# A nanobody against the GntR-family regulator YhcF: interface swaps at the M1-to-P37 face

The target is YhcF, a DNA-binding transcriptional regulator of the GntR family from Bacillota; the chain used here may be only one domain of it. Regulators of this family typically bind DNA through a winged helix-turn-helix domain. The binder is a nanobody, a single antibody domain of 116 residues. Both chains are numbered sequentially, so binder positions do not follow the usual antibody schemes.

The structures are computer models, and whether each swap helped, hurt or changed nothing was also computed; none of it was measured.

Target sequence: MIVQLNLQCDVPLYLQLRNQIVLQIGEGLAQPGERLPTVRELAAQLGVNAMTVNKAYALLKQEGYLVQDRRAGTAVAKHFPPAADFTAKLERDLSLLTAESGLRGIDEETFLALCRKQYRRFGTGARTAKEGSGCSL

Starting design: QVQLQESGGGLVQAGGSLRLSCAASGNSISNWVVGWYRQAPGKEREFVAGIRNSATKYADSVKGRFTISRDNAKNTVYLQMNSLKPEDTAVYYCAAAEAVLAKPYWGQGTQVTVSS

Computed backbone of the complex, before any changes:
């Protein structure tokens, strides 16, 4: 289990859990089609209220990162097709991030370098934008 | 069903290096998610690094200093720890699971002590 929740953080636990699951899917640690524990099992494992896990799972299913199979339970989605409104959401989020970054003295080149660093972590598109700088294995 | 044995801990001066090993027996862990965790006295256990296939993840406090790797032929996962600091002092645990959210098997831990 690579999920760690911060009980001292202002971010709600269900959102922390949702975010960590998305990141681990993007990083390749959670594989497409991989089965997840039941709500009860994960809540017991993490020591949190079952409602916390239920909220995170529901949000992830709504967002298309998890799927529900009536017989097999909850699993990581096998495909992440372009969503019609995702680009618009991304642009709205970036507007706020770039405005705040600029106010804090982060210029365009620095911001773009940070973005490239995150993409190297996630291997987006399975074809890793840069052949591993020593991590070709 | 799977047993994990950590080794390679010890006492080292600040700035030094150690390599931890997590050897698995009872079943192959080549497709598994394997992670290193650490627990300092009086603190909660925290994530250090994880690996599955070629994907790796590091805690911010160790990025650039620690490297996780695996040798599937030896059924073993390694943690190379460079530029060690006194705050890296902890018991280091290996954990392995068939899936990222599955309940892991844990090793018994190996002590790492970094002196100033």
């Amino acid at each position: 289990m690579i999920v760690q929740l911060n009980l001292q953080c202002d971010v709600p636990l269900y959102l922390q859990l949702r975010n960590q699951i998305v990141l681990q899917i993007g990083e390749g640690l959670a594989q497409p089609g991989e089965r997840l524990p039941t709500v009860r099992e994960l809540a017991a494992q993490l020591g949190v209220n079952a409602m916390t896990v239920n909220k995170a799972y529901a949000l992830l299913k709504q967002e298309g990162y998890l799927v529900q199979d009536r017989r097999a339970g909850t699993a990581v989605a096998k495909h992440f097709p372009p969503a019609a409104d995702f680009t618009a959401k991304l642009e709205r989020d970036l507007s706020l991030l770039t405005a705040e970054s600029g106010l804090r003295g982060i210029d365009e080149e620095t911001f773009l370098a940070l973005c490239r660093k995150q993409y190297r972590r996630f291997g987006t598109g399975a074809r890793t934008a840069k052949e591993g700088s020593g991590c070709s294995l | 069903q799977v047993q994990l044995q950590e080794s390679g801990g010890g006492l080292v001066q600040a700035g030094g290096s150690l390599r931890l090993s997590c050897a698995a027996s009872g079943n192959s862990i080549s497709n598994w998610v394997v992670g290193w965790y650490r627990q300092a006295p009086g603190k909660e256990r925290e994530f250090v690094a994880g690996i599955r296939n070629s994907a790796t993840k590091y805690a911010d406090s160790v990025k650039g200093r620690f490297t996780i790797s695996r040798d599937n032929a030896k059924n073993t996962v390694y943690l190379q720890m460079n530029s060690l600091k006194p705050e890296d002092t902890a018991v280091y645990y290996c954990a392995a699971a068939e899936a990222v959210l599955a309940k892991p098997y844990w090793g018994q831990g190996t002590q790492v002590t970094v002196s100033s």

## The site and the starting interface

The starting design sits on a face of the target built from the chain's first residues (M1, I2, Q4), a helix carrying I21, Q24 and E27, and the loop from G28 to P37. The site is mixed: greasy side chains such as I21, L29 and L36 lie close to two acids, E27 and E34.

In the binder's CDR2, R52 forms a salt bridge with the target's E34, hydrogen-bonds to the backbone of L29, and packs against L29 and Q31. K57 pairs with E27 and also lies on L29, while A55 rests on G28. In CDR3, L101 fills a greasy patch made by I21, L36, P37 and L42, V100 covers Q24 and A30, and A99 sits against E34. V33 in CDR1 and the framework residues Y37, R45 and F47 hold the target's first residues.

## K57->L with L101->F

The first design changed two contact residues. K57, in CDR2, gave up a positive charge paired with the target's E27 for a greasy leucine. L101, in CDR3, packed on I21, L36, P37 and L42 and made a backbone hydrogen bond to Q45; it became the larger, aromatic phenylalanine.

The pair was inferior by the score, and the starting design remained the best design so far. The model gave no dependable placement, so the new contacts are unknown. Losing the charge opposite E27 may have contributed, but the two swaps cannot be separated here.

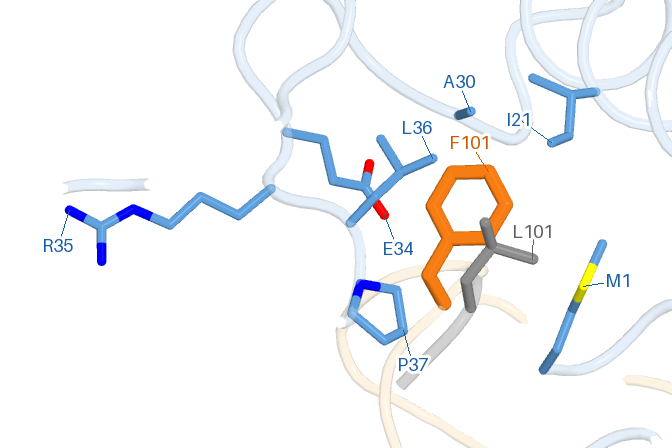
Close-up of L101->F, with the old side chain in gray, the new one in orange and target residues including I21, L36 and P37 in blue. Here and below, any dashes link polar atoms that lie close in one sampled model; the text goes by what most predictions agree on, which may be fewer bonds.

## I51->Y with R52->Q

Both swaps fell in CDR2. I51 made only slight contact with the target's L29. Its neighbor R52 did much more, with its salt bridge to E34, its hydrogen bond to the backbone of L29 and its packing on L29 and Q31. Glutamine is polar but uncharged.

By the score this design was far inferior, and it was set aside. No trustworthy pose emerged. Glutamine cannot form a salt bridge with E34, which probably mattered, though the tyrosine at 51 may share the blame.

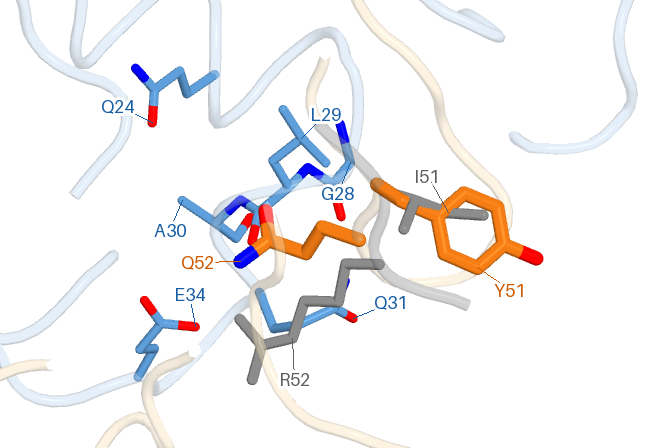
Close-up of R52->Q and I51->Y, laid onto the earlier design's pose, with target residues L29, Q31 and E34 among those drawn.

## L101->F with K103->G

Phenylalanine was placed at 101 again, this time with K57 intact. The partner swap was K103, a CDR3 residue lightly touching the target's Q45, which became glycine and so lost its whole side chain.

The score put this design far behind the best so far, which stayed in place. The binding pose was again too uncertain to read. Glycine makes a loop more flexible, and that may have loosened CDR3, but the larger ring at 101 was changed at the same time.

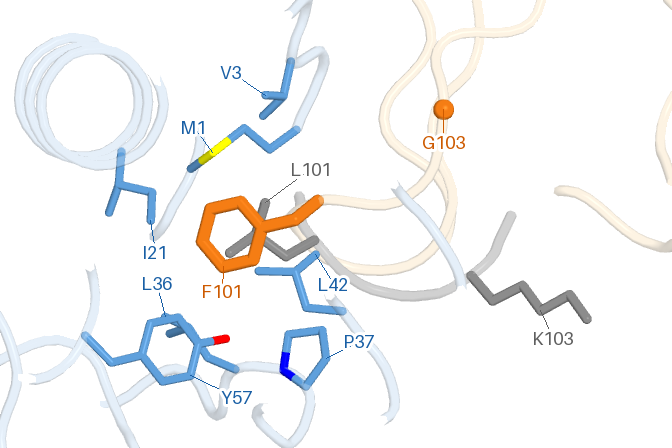
Close-up of L101->F and K103->G, with target residues including I21, L36, P37 and L42.

## R52->S with K57->H

This design altered both of the basic CDR2 residues that face acids. R52, partner of the target's E34, became the short, uncharged serine. K57, partner of E27, became histidine, which is usually mostly neutral at physiological pH.

It was inferior by a wide margin, so neither swap was kept. The model could not place the binder with any assurance. Weakening two charge pairs at once is a plausible cause, without showing which one counted more.

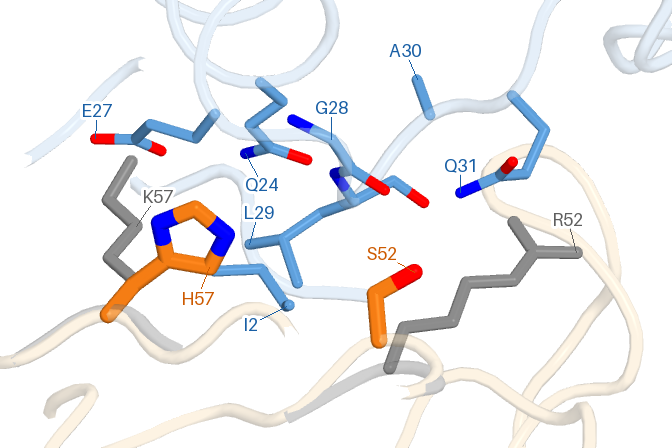
Close-up of K57->H and R52->S, laid onto the earlier design's pose, with target residues E27, L29 and Q31 among those drawn.

## I51->F

Here a single residue changed. I51 in CDR2 only grazed the target's L29, and phenylalanine offered a larger, aromatic surface at the same spot.

The design scored far inferior, leaving the best design so far unchanged. Its pose was not reliable. So slight a contact does not explain so large a loss; one possibility is that the bulkier ring disturbed the packing of CDR2 itself.

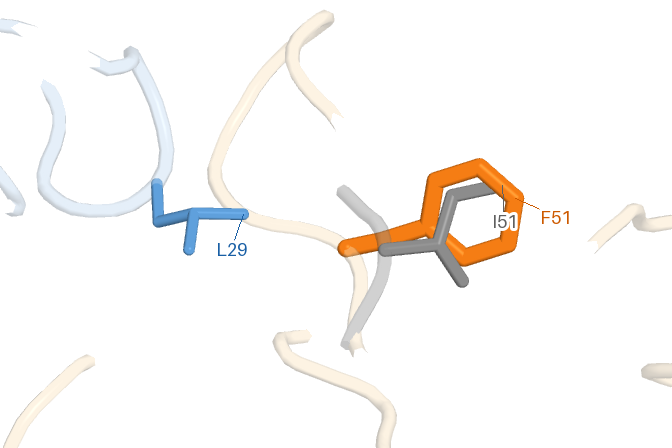
Close-up of I51->F, laid onto the earlier design's pose, beside the target's L29.

## A55->G with K57->S

A55 in CDR2 rested on the target's G28, and glycine removed its methyl group. K57, which packed on E27 and L29 and paired with E27, became the small, polar serine.

Once more the result was far inferior by the score, and the swaps were dropped. The predicted position was unsettled. Serine has neither the charge nor the length of lysine, a likely part of the loss, though A55->G was not tested alone.

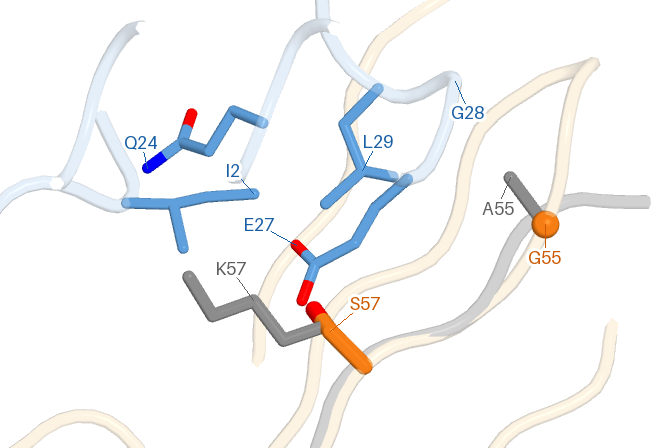
Close-up of K57->S and A55->G, laid onto the earlier design's pose, with target residues E27, G28 and L29 among those drawn.

## A102->G with K103->R

These neighbors lie near the tip of CDR3. A102 made light contact with the target's M1, P37 and Q45, and K103 lightly touched Q45. Glycine removed a small side chain; arginine kept the positive charge but was larger.

This design was far inferior, and the best design so far stood. With no pose to rely on and only faint contacts beforehand, the interface does not explain the size of the drop.

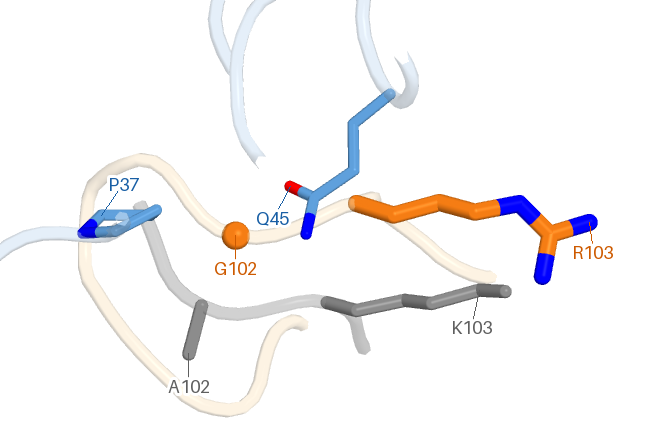
Close-up of A102->G and K103->R, with target residues P37 and Q45.

## S54->N with L101->D

S54, in CDR2, had no steady contact with the target, and asparagine is a somewhat larger polar residue. At 101, the leucine packed among I21, L36, P37 and L42 was exchanged for negatively charged aspartate.

The score fell a long way, and the earlier design was retained. No firm pose was found. An acid is poorly suited to a greasy patch, so L101->D is the likelier culprit, although S54->N came with it.

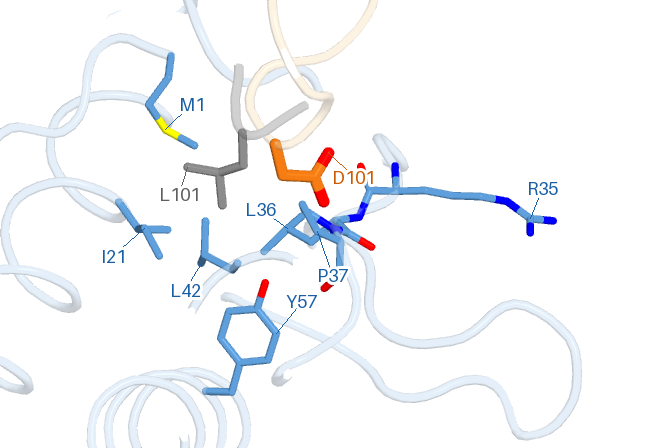
Close-up of L101->D, laid onto the earlier design's pose, with target residues I21, L36, P37 and L42 among those drawn.

## R52->I

This design tested R52 alone. Isoleucine could still offer a greasy surface to the target's L29, but it had no charge for E34 and no polar group for the hydrogen bond to the backbone of L29.

It proved far inferior by the score and was not carried forward. The model lost its grip on the pose. Because nothing else changed, the loss belongs to this position, and the missing positive charge opposite E34 is the simplest explanation.

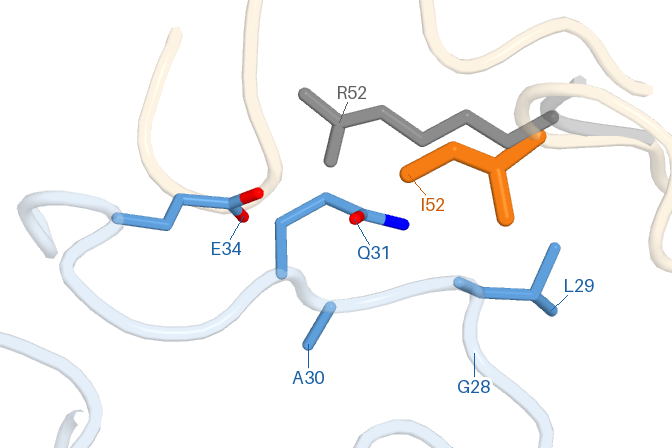
Close-up of R52->I, laid onto the earlier design's pose, with target residues L29, Q31 and E34 among those drawn.

## K57->W

K57 was now changed by itself. The lysine packed on the target's E27 and L29 and paired with E27; tryptophan brought a broad aromatic surface without a charge.

The outcome was far inferior, so K57 stayed. The modelled placement was too doubtful to interpret. Tryptophan's bulk may have been hard to accommodate here, on top of the lost charge.

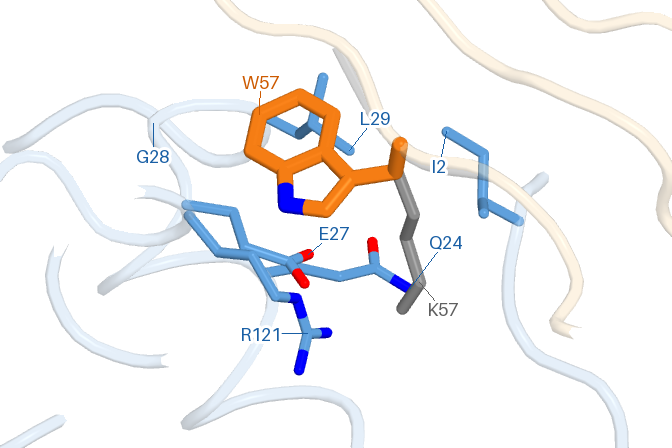
Close-up of K57->W, laid onto the earlier design's pose, with target residues E27, L29 and R121 among those drawn.

## G50->K with A102->Y

G50, at the start of CDR2, had no steady contact with the target, and lysine gave it a long, charged side chain. A102, which lightly touched M1, P37 and Q45, became the large aromatic tyrosine.

By the score, this design was level with the best so far and did not replace it. This time the pose was clear. K50 packed on L29, while Y102 packed on L36 and P37 and paired backbone to backbone with M1. The binder's W106 also reached I2. Against that, Y37 lost its hydrogen bond to the backbone of I2, and R45 lost its backbone hydrogen bond to Q4. The gains and losses may roughly have canceled.

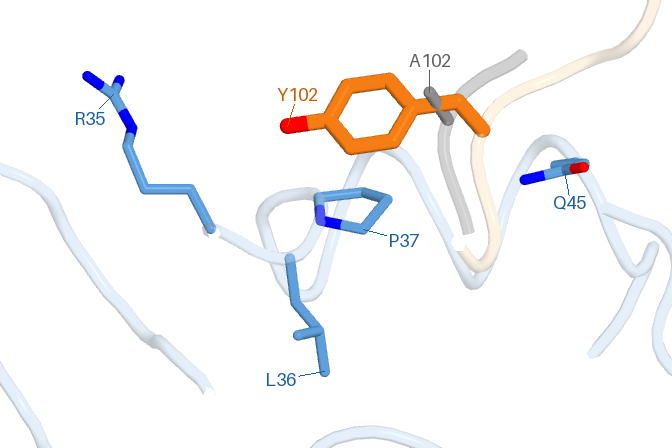
Close-up of A102->Y, with target residues L36, P37 and Q45 among those drawn.

## K57->L with A102->G

Leucine returned at 57, replacing the lysine paired with the target's E27. Alongside it, A102, with its light contacts to M1, P37 and Q45, became glycine.

The design was inferior by the score, though not drastically, and was not adopted. L57 still packed on E27 and L29, but without the salt bridge. G102 kept the same light contacts as the alanine. The lost charge pair is the clearest change, although a more flexible glycine could also have played a part.

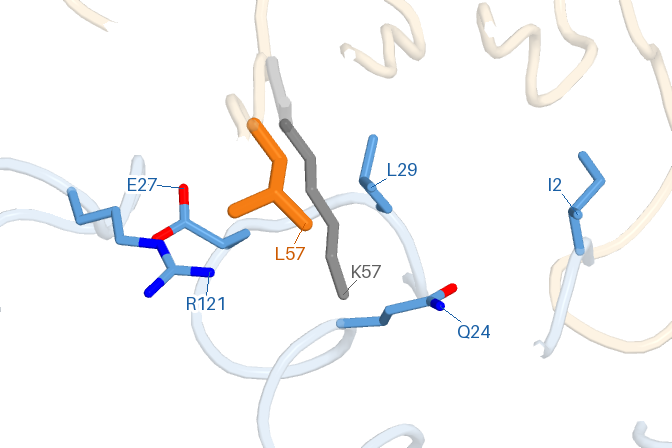
Close-up of K57->L, with target residues E27, L29 and R121 among those drawn.

## A99->I with A102->Y

A99, in CDR3, sat against the target's E34, and isoleucine made that residue larger and greasier. A102 again became tyrosine.

This pair was far inferior, and the best design so far was kept. The pose could not be trusted. Tyrosine at 102 had been tolerated beside G50->K, so suspicion falls on A99->I, where a bulky greasy group faces an acid. The different partner swap keeps that from being proof.

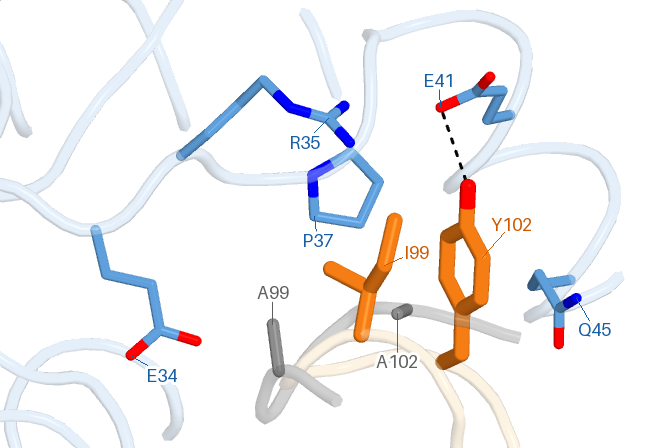
Close-up of A102->Y and A99->I, with target residues E34, P37 and Q45 among those drawn.

## G35->W with K57->L

G35, at the end of CDR1, had no steady contact with the target; tryptophan gave it a very large aromatic side chain. K57, still paired with E27 in the best design so far, became leucine.

By the score this design was superior, and it became the best design so far, with both swaps carried forward. The binder shifted on the target. W35 packed on I2, L57 packed on E27 and L29, and V33 moved onto L29. The binder's D60 packed on K117 and formed a salt bridge with it. R45's backbone bond to Q4 and A55's contact with G28 were lost, while K63 no longer sat near the like-charged R121. The added greasy contact at I2 probably helped, but the swaps arrived together.

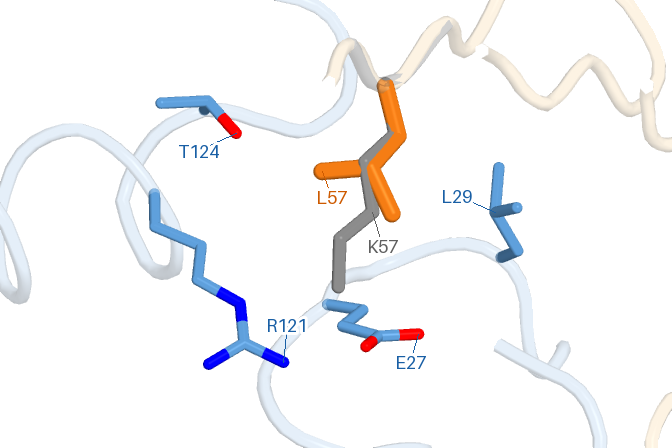
Close-up of K57->L, with the old binder laid onto the new pose and target residues E27, L29, R121 and T124 drawn.

## V33->F

In the new pose, the binder's V33 in CDR1 packed on the target's L29. Phenylalanine kept the greasy character but took up more room.

The single swap was far inferior by the score, and V33 was retained. The model no longer offered a dependable pose. Since both residues are greasy, size is the likelier problem.

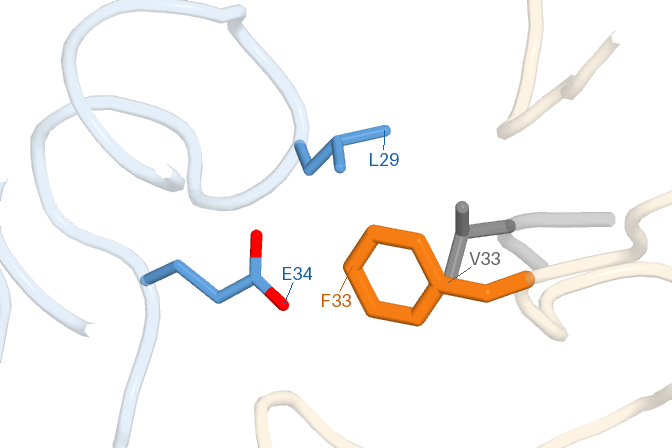
Close-up of V33->F, with target residues L29 and E34.

## L101->F

Phenylalanine was tried at 101 once more, now alone and on a background containing W35 and L57. The leucine packed on the target's I21, L36 and P37 and made a backbone hydrogen bond to Q45.

The design scored as superior, and F101 was carried forward in the new best design. The pose shifted, and F101 packed on M1, I21, Q24, I25, A30, L36 and V76. It also paired backbone to backbone with M1, as did A102, and R45 regained its backbone bond to Q4. In exchange, V33 left L29, F47 left M1, and Y37 lost its bond to the backbone of I2. The larger greasy ring likely filled the patch more fully.

This design differs from the very first pair, K57->L with L101->F, only by W35. That pair was inferior to the start, while this design surpassed a design already superior to it. With L57 and F101 present, then, tryptophan at 35 made a favorable difference in the predictions.

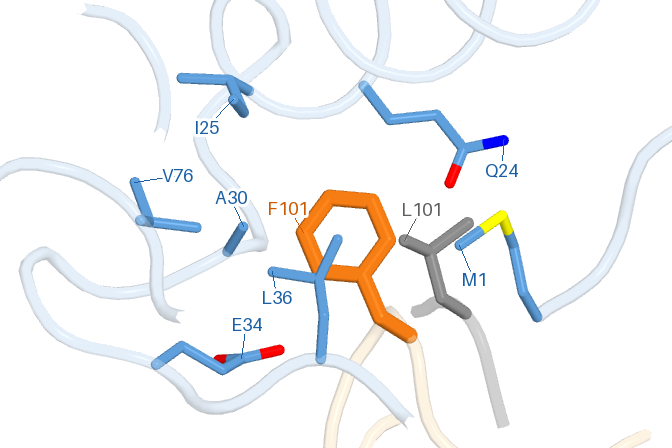
Close-up of L101->F, with target residues M1, I25, L36 and V76 among those drawn.

## T56->W with A99->G

T56, in CDR2, lightly touched the target's R127, and tryptophan greatly enlarged it. A99, packed against E34, was reduced to glycine.

This design was superior by the score and became the best design so far, carrying both swaps. W56 packed on R121, F122, G123, T124 and R127 and paired backbone to backbone with G123. S54 paired similarly with G125, L57 reached F122, and V33 returned to L29. G99 kept only slight contact with E34, and D60 lost its salt bridge with K117. The broad new surface of W56 is a likely source of the gain, though A99->G was not isolated.

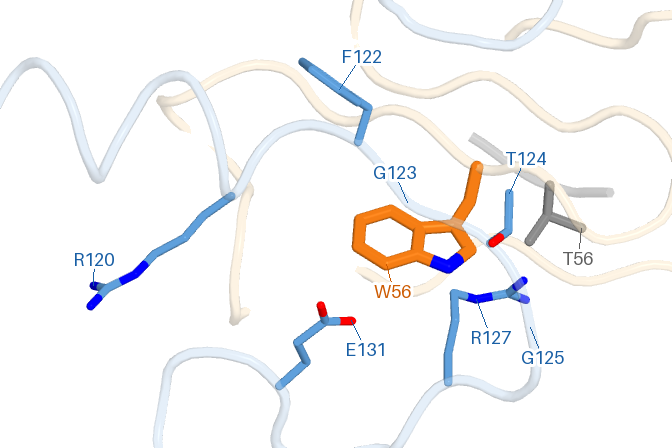
Close-up of T56->W, with target residues R121-adjacent F122, G123, T124 and R127 among those drawn.

## L57->H with F101->Y

L57 now packed on the target's E27, L29, R121 and F122, and histidine made it more polar. F101, deep in its contacts with M1, I21, Q24, I25, A30, L36 and V76, became tyrosine, which adds a hydroxyl group to the ring.

The result was far inferior, and both swaps were rejected. Here the pose was readable. H57 lost L29 and F122 but hydrogen-bonded to the backbone of R121. Y101 kept most of its contacts, losing I25 and gaining E34. Elsewhere, W56 came off R121 and F122, and S54 lost its pairing with G125, while D60 regained its salt bridge with K117. Adding polarity at two greasy positions probably hurt, but their shares are unknown.

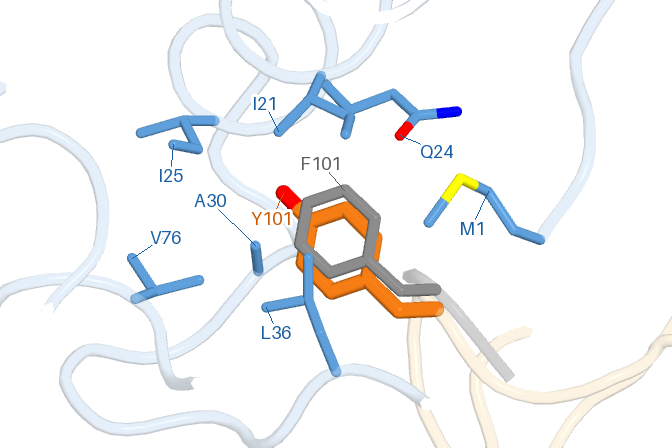
Close-up of F101->Y, with target residues I21, I25, L36 and V76 among those drawn.

## The overall best design

The best design overall carries G35->W, T56->W, K57->L, A99->G and L101->F. It was far superior to the starting design by the score, and its modelled interface is well defined. Whether it binds in reality is unknown.

Final design: QVQLQESGGGLVQAGGSLRLSCAASGNSISNWVVWWYRQAPGKEREFVAGIRNSAWLYADSVKGRFTISRDNAKNTVYLQMNSLKPEDTAVYYCAAAEGVFAKPYWGQGTQVTVSS

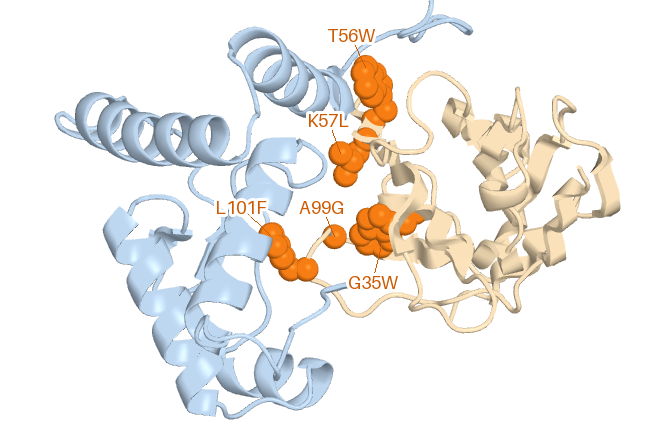
The whole final complex, with the target in pale blue, the binder in pale orange and the side chains that differ from the start as orange spheres.

## What this target wants from a binder

The predictions favor a binder that combines broad greasy contacts with one well-placed positive charge. That charge belongs at 52, where arginine meets the target's E34 and L29. Isoleucine alone was far inferior there, and glutamine and serine failed in company.

Position 101 favors a large, purely greasy side chain against I21, I25, L36 and V76. Phenylalanine surpassed leucine, but only once W35 and L57 were in place. Aspartate and tyrosine fared badly, each alongside another swap.

Position 57 depends on its surroundings. Lysine served the starting interface by pairing with E27, while leucine belongs to the best design, where it lies on L29 and F122. Leucine without W35 was inferior in both pairs tried, and serine, histidine and tryptophan gave no gain in any design.

Tryptophan is favored at 35, against I2, and probably at 56, where it covers the stretch from R121 to T124 and R127. The second case is less certain because A99->G came with it.

Size needs care elsewhere. Valine at 33 and isoleucine at 51 should stay, since phenylalanine was far inferior at each. Position 99, beside E34, seems to prefer a small residue, though it was never tested alone. Position 102 tolerated tyrosine in one pairing but showed no advantage from it, and K103 is best left alone until its swaps are tested singly.

In short, the predictions favor keeping the charge at E34, covering I2 and the F122 strand with wide aromatic surfaces, and keeping polar or charged groups out of the greasy patch around I21 and L36.